Mutants of a minibinder against a NeuD family sugar O-acyltransferase

Our target was a sugar O-acyltransferase from Pseudomonadota, a protein of the sialic acid O-acetyltransferase NeuD family.

Here is the target's sequence: MNRSLAILGAGGHGRVVADCAEAVGWDRIVFFDDKPDAALEGTWAVAGSVKNLLAQASTFDGVAVAVGSNRLRLSLTLALADSGARLVTLVHPRATVSSRSVIGSGSVVIAGAVVNIGARVGQGVIINTGATIDHDCLLEDGVHVAPGAHLAGGVTVGKESWIGIGAVVREYTAIGEGVFVGAGAVVVAPIQSGLKVVGNPARPLER

And here is the starting minibinder: SDDDDLGTGPLSPDELNTMRIMAQLLVERYAERKRRASGGASQRDLREDRQRITDFAKYHLPEDEVAAAIAAMD

In silico complex, binder last:
Amino acid sequence: MNRSLAILGAGGHGRVVADCAEAVGWDRIVFFDDKPDAALEGTWAVAGSVKNLLAQASTFDGVAVAVGSNRLRLSLTLALADSGARLVTLVHPRATVSSRSVIGSGSVVIAGAVVNIGARVGQGVIINTGATIDHDCLLEDGVHVAPGAHLAGGVTVGKESWIGIGAVVREYTAIGEGVFVGAGAVVVAPIQSGLKVVGNPARPLER
Amino acid sequence: SDDDDLGTGPLSPDELNTMRIMAQLLVERYAERKRRASGGASQRDLREDRQRITDFAKYHLPEDEVAAAIAAMD
Repeated sequence: MNRSLAILGAGGHGRVVADCAEAVGWDRIVFFDDKPDAALEGTWAVAGSVKNLLAQASTFDGVAVAVGSNRLRLSLTLALADSGARLVTLVHPRATVSSRSVIGSGSVVIAGAVVNIGARVGQGVIINTGATIDHDCLLEDGVHVAPGAHLAGGVTVGKESWIGIGAVVREYTAIGEGVFVGAGAVVVAPIQSGLKVVGNPARPLER
Repeated sequence: SDDDDLGTGPLSPDELNTMRIMAQLLVERYAERKRRASGGASQRDLREDRQRITDFAKYHLPEDEVAAAIAAMD
């Protein structure tokens, strides 16, 4: 009932995470950010610097890392867990998550998102607003599925990859690690690790 | 905003400092656990912890700071 949640990061995503946490019943939500004057809603406040949180994270009932960078979010999530912090899994009440899916610690499933039967979701993953993860998908650690992205059945997404807003991925497509899929891209073929792809059909971005 | 960034660029000074502090915290906790350890099972856990901390440091920190972190765990 009086559960305390510390959120690392007081930006836009942090506010989305806090809003989700309130909806699922977290009582005391405090932010940690190096920008102490962050504009926050209601009773939310920045209680200290990022350094302050790192030193005291294990004293909170839960910790959420609300950093946009997939690499940093995953690294901090795992390091905080190793140091004794309790990394939360947050599922918005308006998300639809199958009881036959698995979602790792430190991951968030935002309003309107769907996670179907047999999906396996790793640690520190963001399944953002209205994104859909169909049957038997595998999302490795640190993946971000941006708002309105749709993964068809059996899609695999490697560690720390970013599936851009509104992108769609054909069934049984393998997407490697550290991949960036651009907004609105249509992925119909495997994508090697480290590539950035855009367009319909999605193709490597020359850079 | 930073929370919507793609995360593909080099670390900012603030981000680097955050990772440095996290690495220091992990090393300090490792050293304390090592001082208290006395059994074979504890040694396996310590070895795994040392490797995870080394990997964290190598992923984020300059080479000389990685070397310092490793030395601090010996």

Every structure and outcome I describe was computed, and none was measured.

The first mutant had glutamine in place of the binder's Ile21, in helix 1, and phenylalanine in place of His60, in helix 2. The starting design, our parent, could not be placed reliably on the target, so neither old residue had contacts to report. The mutant was a poorer predicted binder. Its placement was also uncertain, leaving no structural explanation.

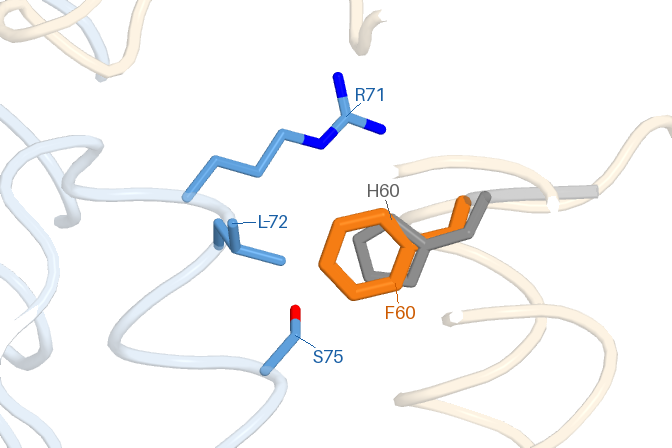
Phenylalanine in place of the binder's His60, with the old side chain gray, the new one orange, and target Arg71, Leu72 and Ser75 blue. Each close-up shows one of several predicted models, with close polar atoms joined by dashes; the text goes by what most predictions agree on, which may be fewer bonds.

Next came arginine in place of Tyr59, in the binder's helix 2, where the tyrosine's contacts were likewise unknown. This was a better predicted binder, and it became the parent. The model now settled on the target, with Arg59 lying against target Arg71 and forming a salt bridge to target Glu160. A long, positive side chain probably suited this spot near the glutamate, despite the like charge of target Lys159 close by.

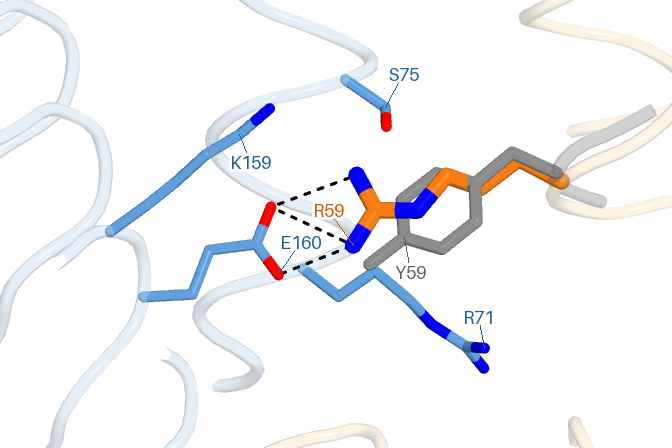
Arginine in place of the binder's Tyr59, with target Arg71, Ser75, Lys159 and Glu160.

On that parent, glutamate went in place of Gly7, in the binder's N-terminal loop, and valine in place of Thr18, in helix 1. The glycine's backbone had hydrogen-bonded to target Arg71, and the threonine had rested on target Val50 and Leu76. The pair made a poorer predicted binder, which no longer had a dependable position on the target. The loop may have needed glycine's flexibility, but either replacement could have been responsible.

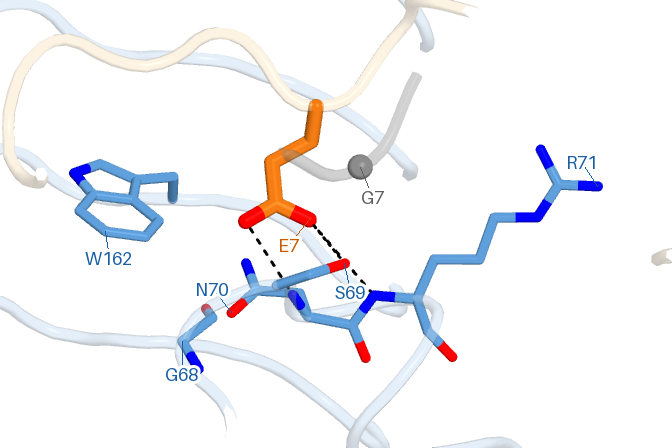
Glutamate in place of the binder's Gly7, with target Gly68, Ser69, Asn70, Arg71 and Trp162.

Now consider proline in place of Asp5, in the same binder loop. The aspartate had only grazed target Ser69, Asn70 and Trp162. The result was a far better predicted binder, and the proline was carried forward. Its ring lay against target Trp162 and Phe180, and main-chain hydrogen bonds joined binder Pro5 to target Asn70 and binder Leu6 to target Arg71. The binder's Arg59 also gained a hydrogen bond to target Ser75. The aromatic patch probably preferred a ring to a carboxylate, which is costly to take out of water, and that packing may have drawn the backbones together.

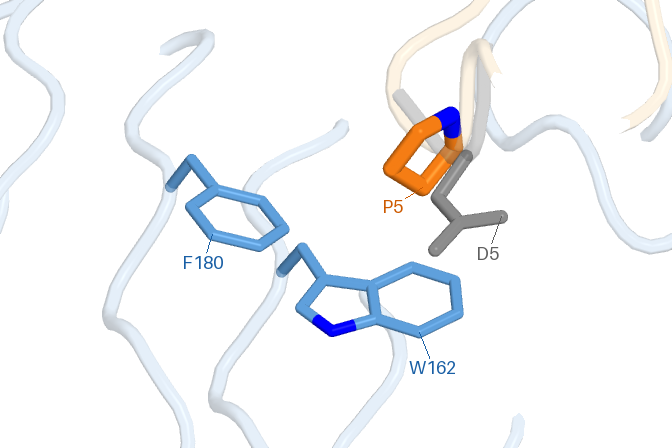
Proline in place of the binder's Asp5, with target Trp162 and Phe180.

The following mutant carried histidine in place of the binder's Arg59. That arginine had leaned on target Arg71, hydrogen-bonded to target Ser75 and paired with target Glu160. Histidine gave a poorer predicted binder, so the parent stayed. Of those contacts, only the packing on target Arg71 survived. Histidine is shorter and mostly neutral, so the cost may have come from lost reach or positive charge more than from any particular bond.

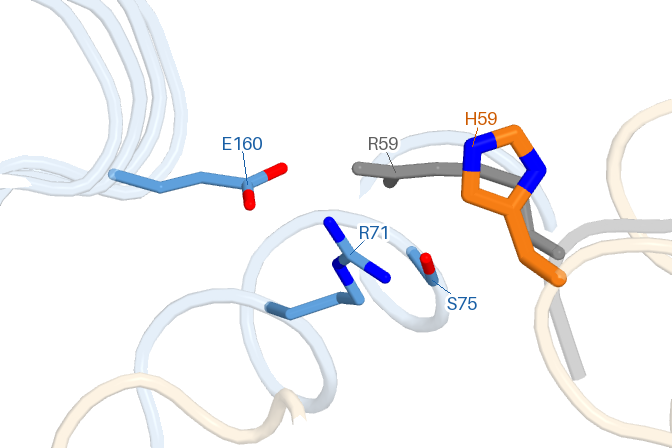
Histidine in place of the binder's Arg59, with target Arg71, Ser75 and Glu160.

Back in the binder's loop, glycine went in place of Leu6. The leucine had nestled against target Ser161, Gly178 and Val179 while its backbone bonded to that of target Arg71. This mutant was a far poorer predicted binder. The glycine merely brushed target Phe180, and the neighboring binder Pro5 lost its backbone bond to target Asn70. I would infer that the leucine side chain had anchored the loop, holding its backbone where it could pair with the target's.

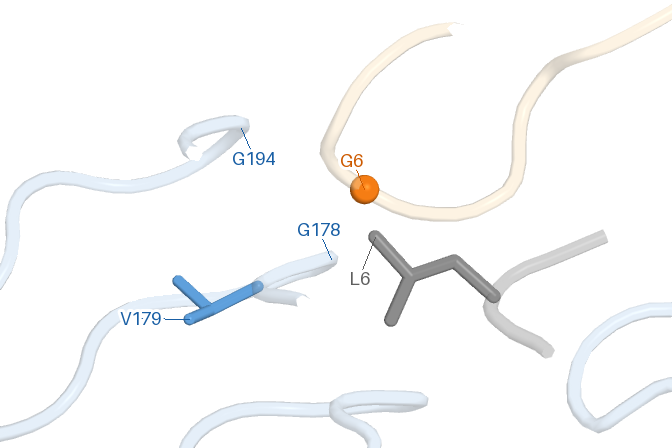
Glycine in place of the binder's Leu6, with the old binder overlaid on the new pose beside target Gly178, Val179 and Gly194.

Another mutant combined phenylalanine in place of Leu11, in the binder's loop, with glutamine in place of Arg52, in helix 2. The leucine had touched target Leu72, and the arginine had formed a salt bridge with target Asp82. A far poorer predicted binder resulted, one that could not be placed with confidence. Crowding by the larger ring and loss of the charge pair were both plausible causes, and neither was tested alone.

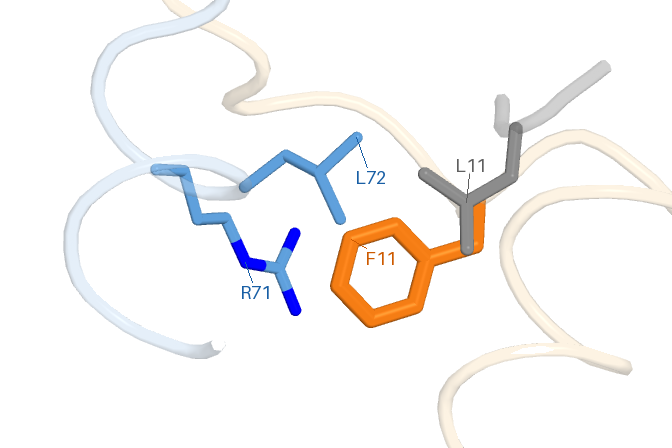
Phenylalanine in place of the binder's Leu11, with target Arg71 and Leu72.

Then came valine in place of the binder's Pro5, which had sat on target Trp162 and Phe180 and bonded to the backbone of target Asn70. As a predicted binder it was about level with the parent, and proline stayed. Valine kept all those contacts, while binder Asp2 reached target Phe180 and made a salt bridge with target Lys196, to no evident benefit. Covering the aromatic patch apparently mattered more than proline's rigidity.

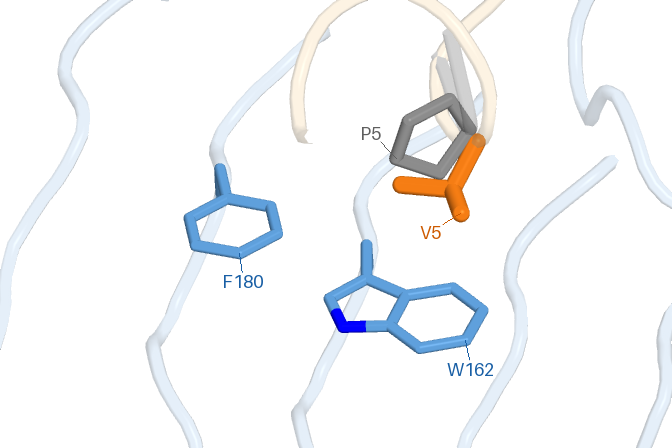
Valine in place of the binder's Pro5, with target Trp162 and Phe180.

What about lysine in place of the binder's Arg59? The arginine, remember, had engaged target Arg71, Ser75 and Glu160. This mutant was about as good a predicted binder as the parent, which was retained. Lysine lay against target Arg71 without the hydrogen bond or the salt bridge, just as histidine had. The contacts therefore did not explain why the two fared differently, though lysine does share arginine's charge and much of its length.

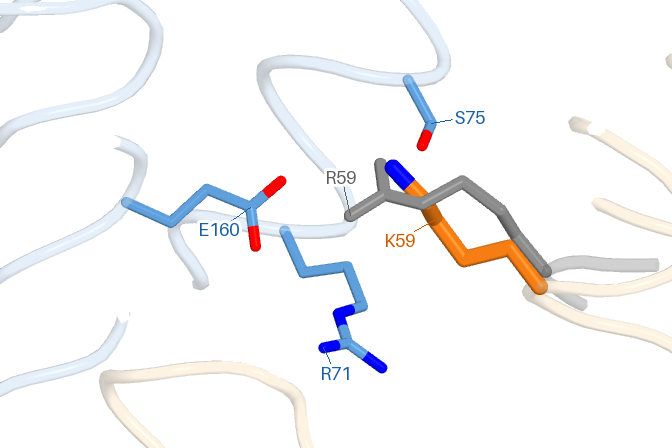
Lysine in place of the binder's Arg59, with target Arg71, Ser75 and Glu160.

Two replacements then arrived together in the binder's loop, serine in place of Pro5 and glutamine in place of Thr8. The proline had covered target Trp162 and Phe180, whereas the threonine had scarcely met target Arg71. Together they produced a far poorer predicted binder. Serine kept the backbone bond and the contact with target Trp162 but let go of target Phe180. The glutamine hydrogen-bonded to the backbone of target Gly178, which binder Leu6 no longer touched. A small polar residue may have covered the patch badly, or the glutamine may have displaced the leucine.

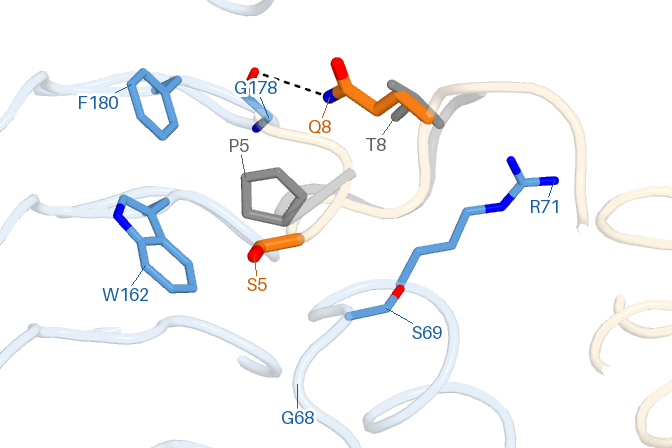
Serine and glutamine in place of the binder's Pro5 and Thr8, with target Arg71, Trp162, Gly178 and Phe180 among the residues drawn.

The next pair was lysine in place of Asp4, in the binder's loop, and serine in place of Met19, in helix 1. The aspartate had skimmed target Ser69, and the methionine had rested on target Leu76. This was a far poorer predicted binder. The lysine found no lasting partner, and the serine only just reached target Leu72. The whole binder shifted, bringing its Glu15 to target Val67, Gly68 and Ser69 and breaking the loop's backbone bonds to target Asn70 and Arg71. Either the lost hydrophobic bulk or the reversed charge could have started that slide.

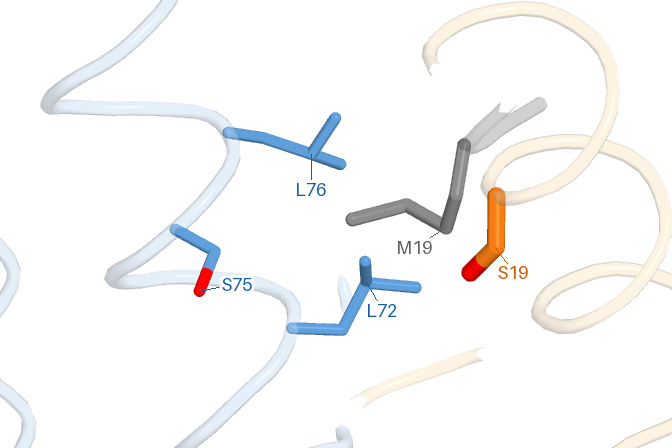
Serine in place of the binder's Met19, with target Leu72, Ser75 and Leu76.

In the binder's helix 2, isoleucine went in place of Phe56, whose ring had lain across target Ser75 and Ala79. That single replacement made a far poorer predicted binder. Isoleucine made only glancing contact with target Ala79, and the contacts of helix 1 changed too, with binder Thr18 leaving target Leu76 and binder Ile21 leaving target Leu54. Being hydrophobic was evidently not enough. Small residues on a target helix leave a shallow surface that a broad ring probably filled better than a short, branched chain.

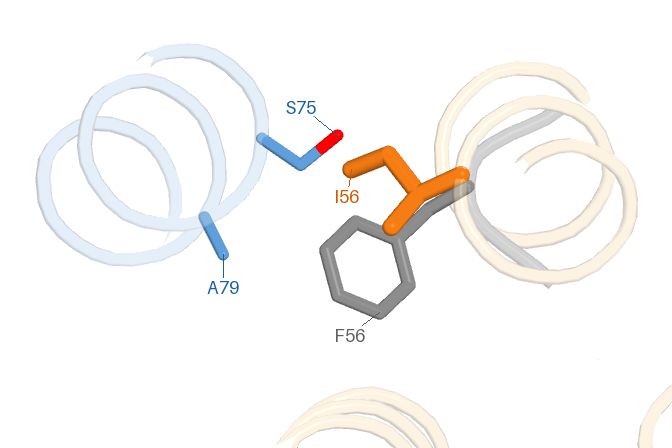
Isoleucine in place of the binder's Phe56, with target Ser75 and Ala79.

Histidine was then tried in place of the binder's Pro5, the partner of target Asn70, Trp162 and Phe180. The mutant was neither a clearly better nor a clearly poorer predicted binder, so proline remained. Histidine preserved the backbone bond and touched both aromatic rings, and binder Asp3 gained a salt bridge to target Lys196. The position seemed to accept quite different shapes, provided they spanned the patch.

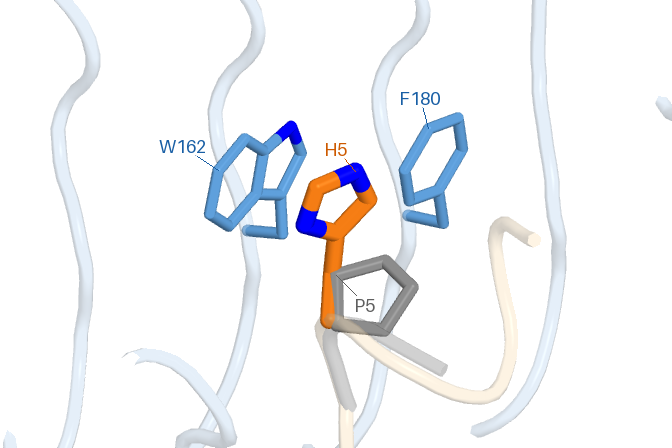
Histidine in place of the binder's Pro5, with target Trp162 and Phe180.

One residue along, aspartate went in place of the binder's Leu6, which had fitted against target Ser161, Gly178 and Val179. What emerged was a far poorer predicted binder. The aspartate lay instead on target Phe180 and formed a salt bridge with target Lys196, and the loop's backbone bonds to target Asn70 and Arg71 disappeared. As with glycine, the loop seemed to have lost its hydrophobic anchor, and a new charge pair did not make up for it.

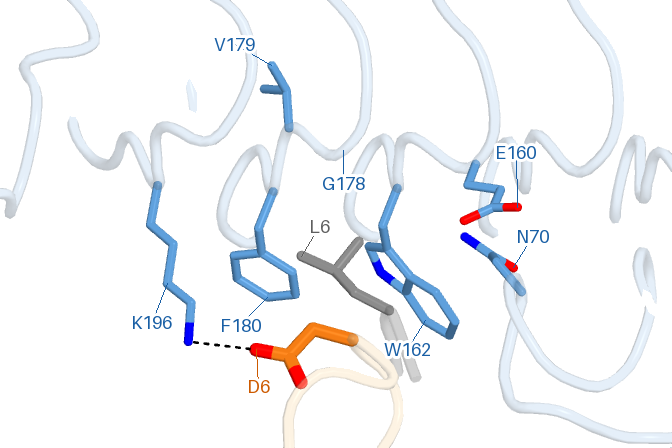
Aspartate in place of the binder's Leu6, with target Asn70, Gly178, Val179, Phe180 and Lys196 among the residues drawn.

Moving to the binder's helices, we had glutamine in place of Arg29, in helix 1, and arginine in place of Asp49, in helix 2. The old arginine had touched target Ser83 and hydrogen-bonded to the backbones of target Asp82 and Ser83, while the aspartate had no consistent contact. This mutant was a better predicted binder and became the parent. Gln29 kept the contacts with target Ser83, Arg49 bonded to the backbone of target Asp82, and binder Leu26 settled against both target residues. Trading a negative charge for a positive one near target Asp82 may have helped, but neither replacement could be credited alone.

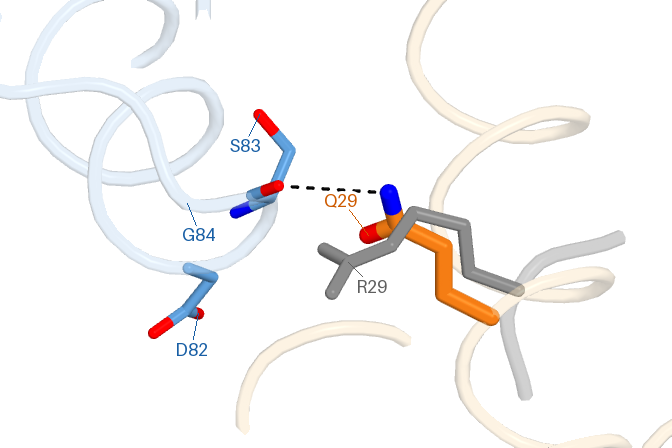
Glutamine in place of the binder's Arg29, with target Asp82, Ser83 and Gly84.

The new parent then received glutamate in place of Arg33, a helix 1 residue that had lightly brushed target Asp82. It was much the same as a predicted binder, and the replacement was not kept. The glutamate made no stable contact, and binder Arg49 lost its bond to the backbone of target Asp82. That suggested that neither this bond nor position 33 contributed much.

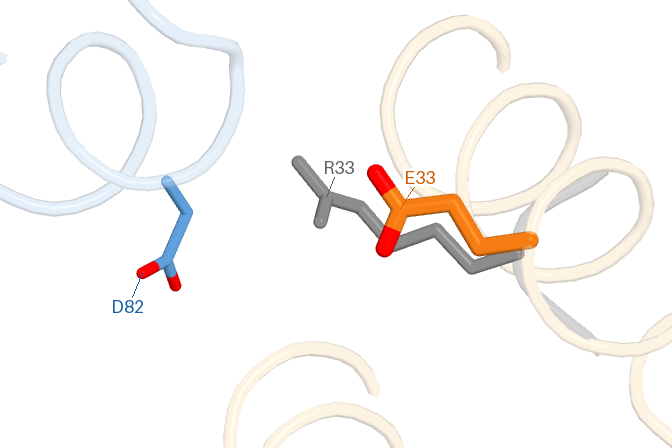
Glutamate in place of the binder's Arg33, with target Asp82.

Another mutant had asparagine in place of the binder's Pro5 and glutamine in place of its Phe56. The proline had engaged target Asn70, Trp162 and Phe180, and the phenylalanine target Ser75 and Ala79. The combination was a far poorer predicted binder. Asparagine held no contact, glutamine touched only target Ser75, and the binder moved, its Leu6 giving up target Arg71, Ser161 and Gly178 for target Trp162. Polar amides probably served both packing sites less well, although their separate effects were unknown.

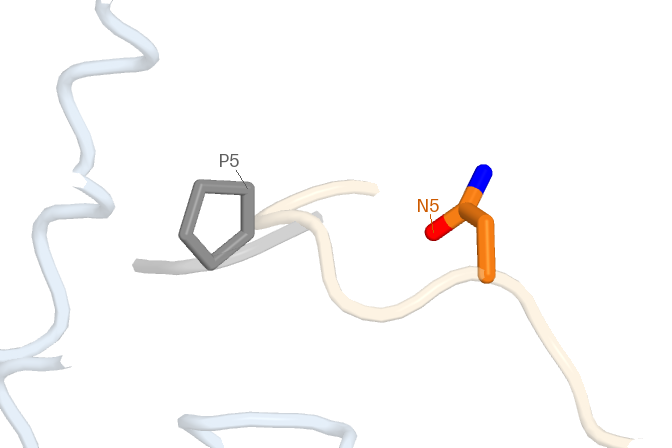
Asparagine in place of the binder's Pro5, with the old binder overlaid on the new pose and no target residue near enough to draw.

The best design overall thus carried proline in place of Asp5, glutamine in place of Arg29, arginine in place of Asp49 and arginine in place of Tyr59. It was a far better predicted binder than the start, with a confidently modelled interface.

Here is its sequence: SDDDPLGTGPLSPDELNTMRIMAQLLVEQYAERKRRASGGASQRDLRERRQRITDFAKRHLPEDEVAAAIAAMD

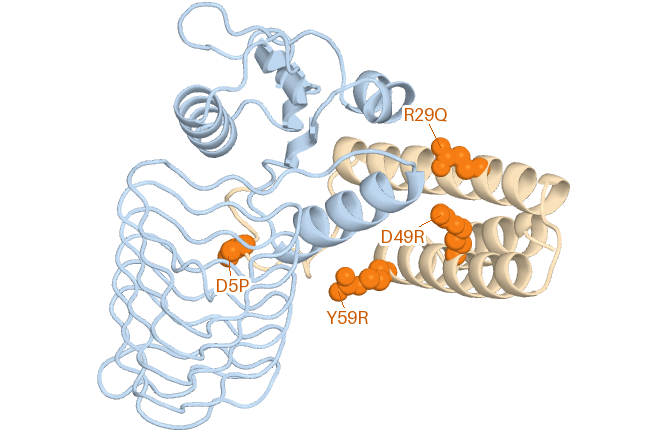
The whole final complex, with the target pale blue, the binder pale orange and the side chains that differ from the start as orange spheres.

So what did this target want from a binder? In the loop, the predictions favored backbone pairing with target Asn70 and Arg71, supported by leucine at binder position 6 and by a residue at position 5 that covered target Trp162 and Phe180. Proline, valine and histidine all served there. In helix 2 they favored phenylalanine at position 56, over target Ser75 and Ala79, and a long, positive side chain, arginine or lysine, at position 59. Binder Gln29 and Arg49 were favored as a pair.

In the final model, binder Leu11, Thr18, Met19, Ile21 and Met22 covered the hydrophobic surface around target Leu54, Leu72 and Leu76, and binder Arg52 paired with target Asp82, though none of these was varied alone. The predictions argued against glycine or aspartate at binder position 6, aspartate at 5, isoleucine at 56, and tyrosine or histidine at 59. They also gave no reason to trade the loop's packing and backbone bonds for a new salt bridge.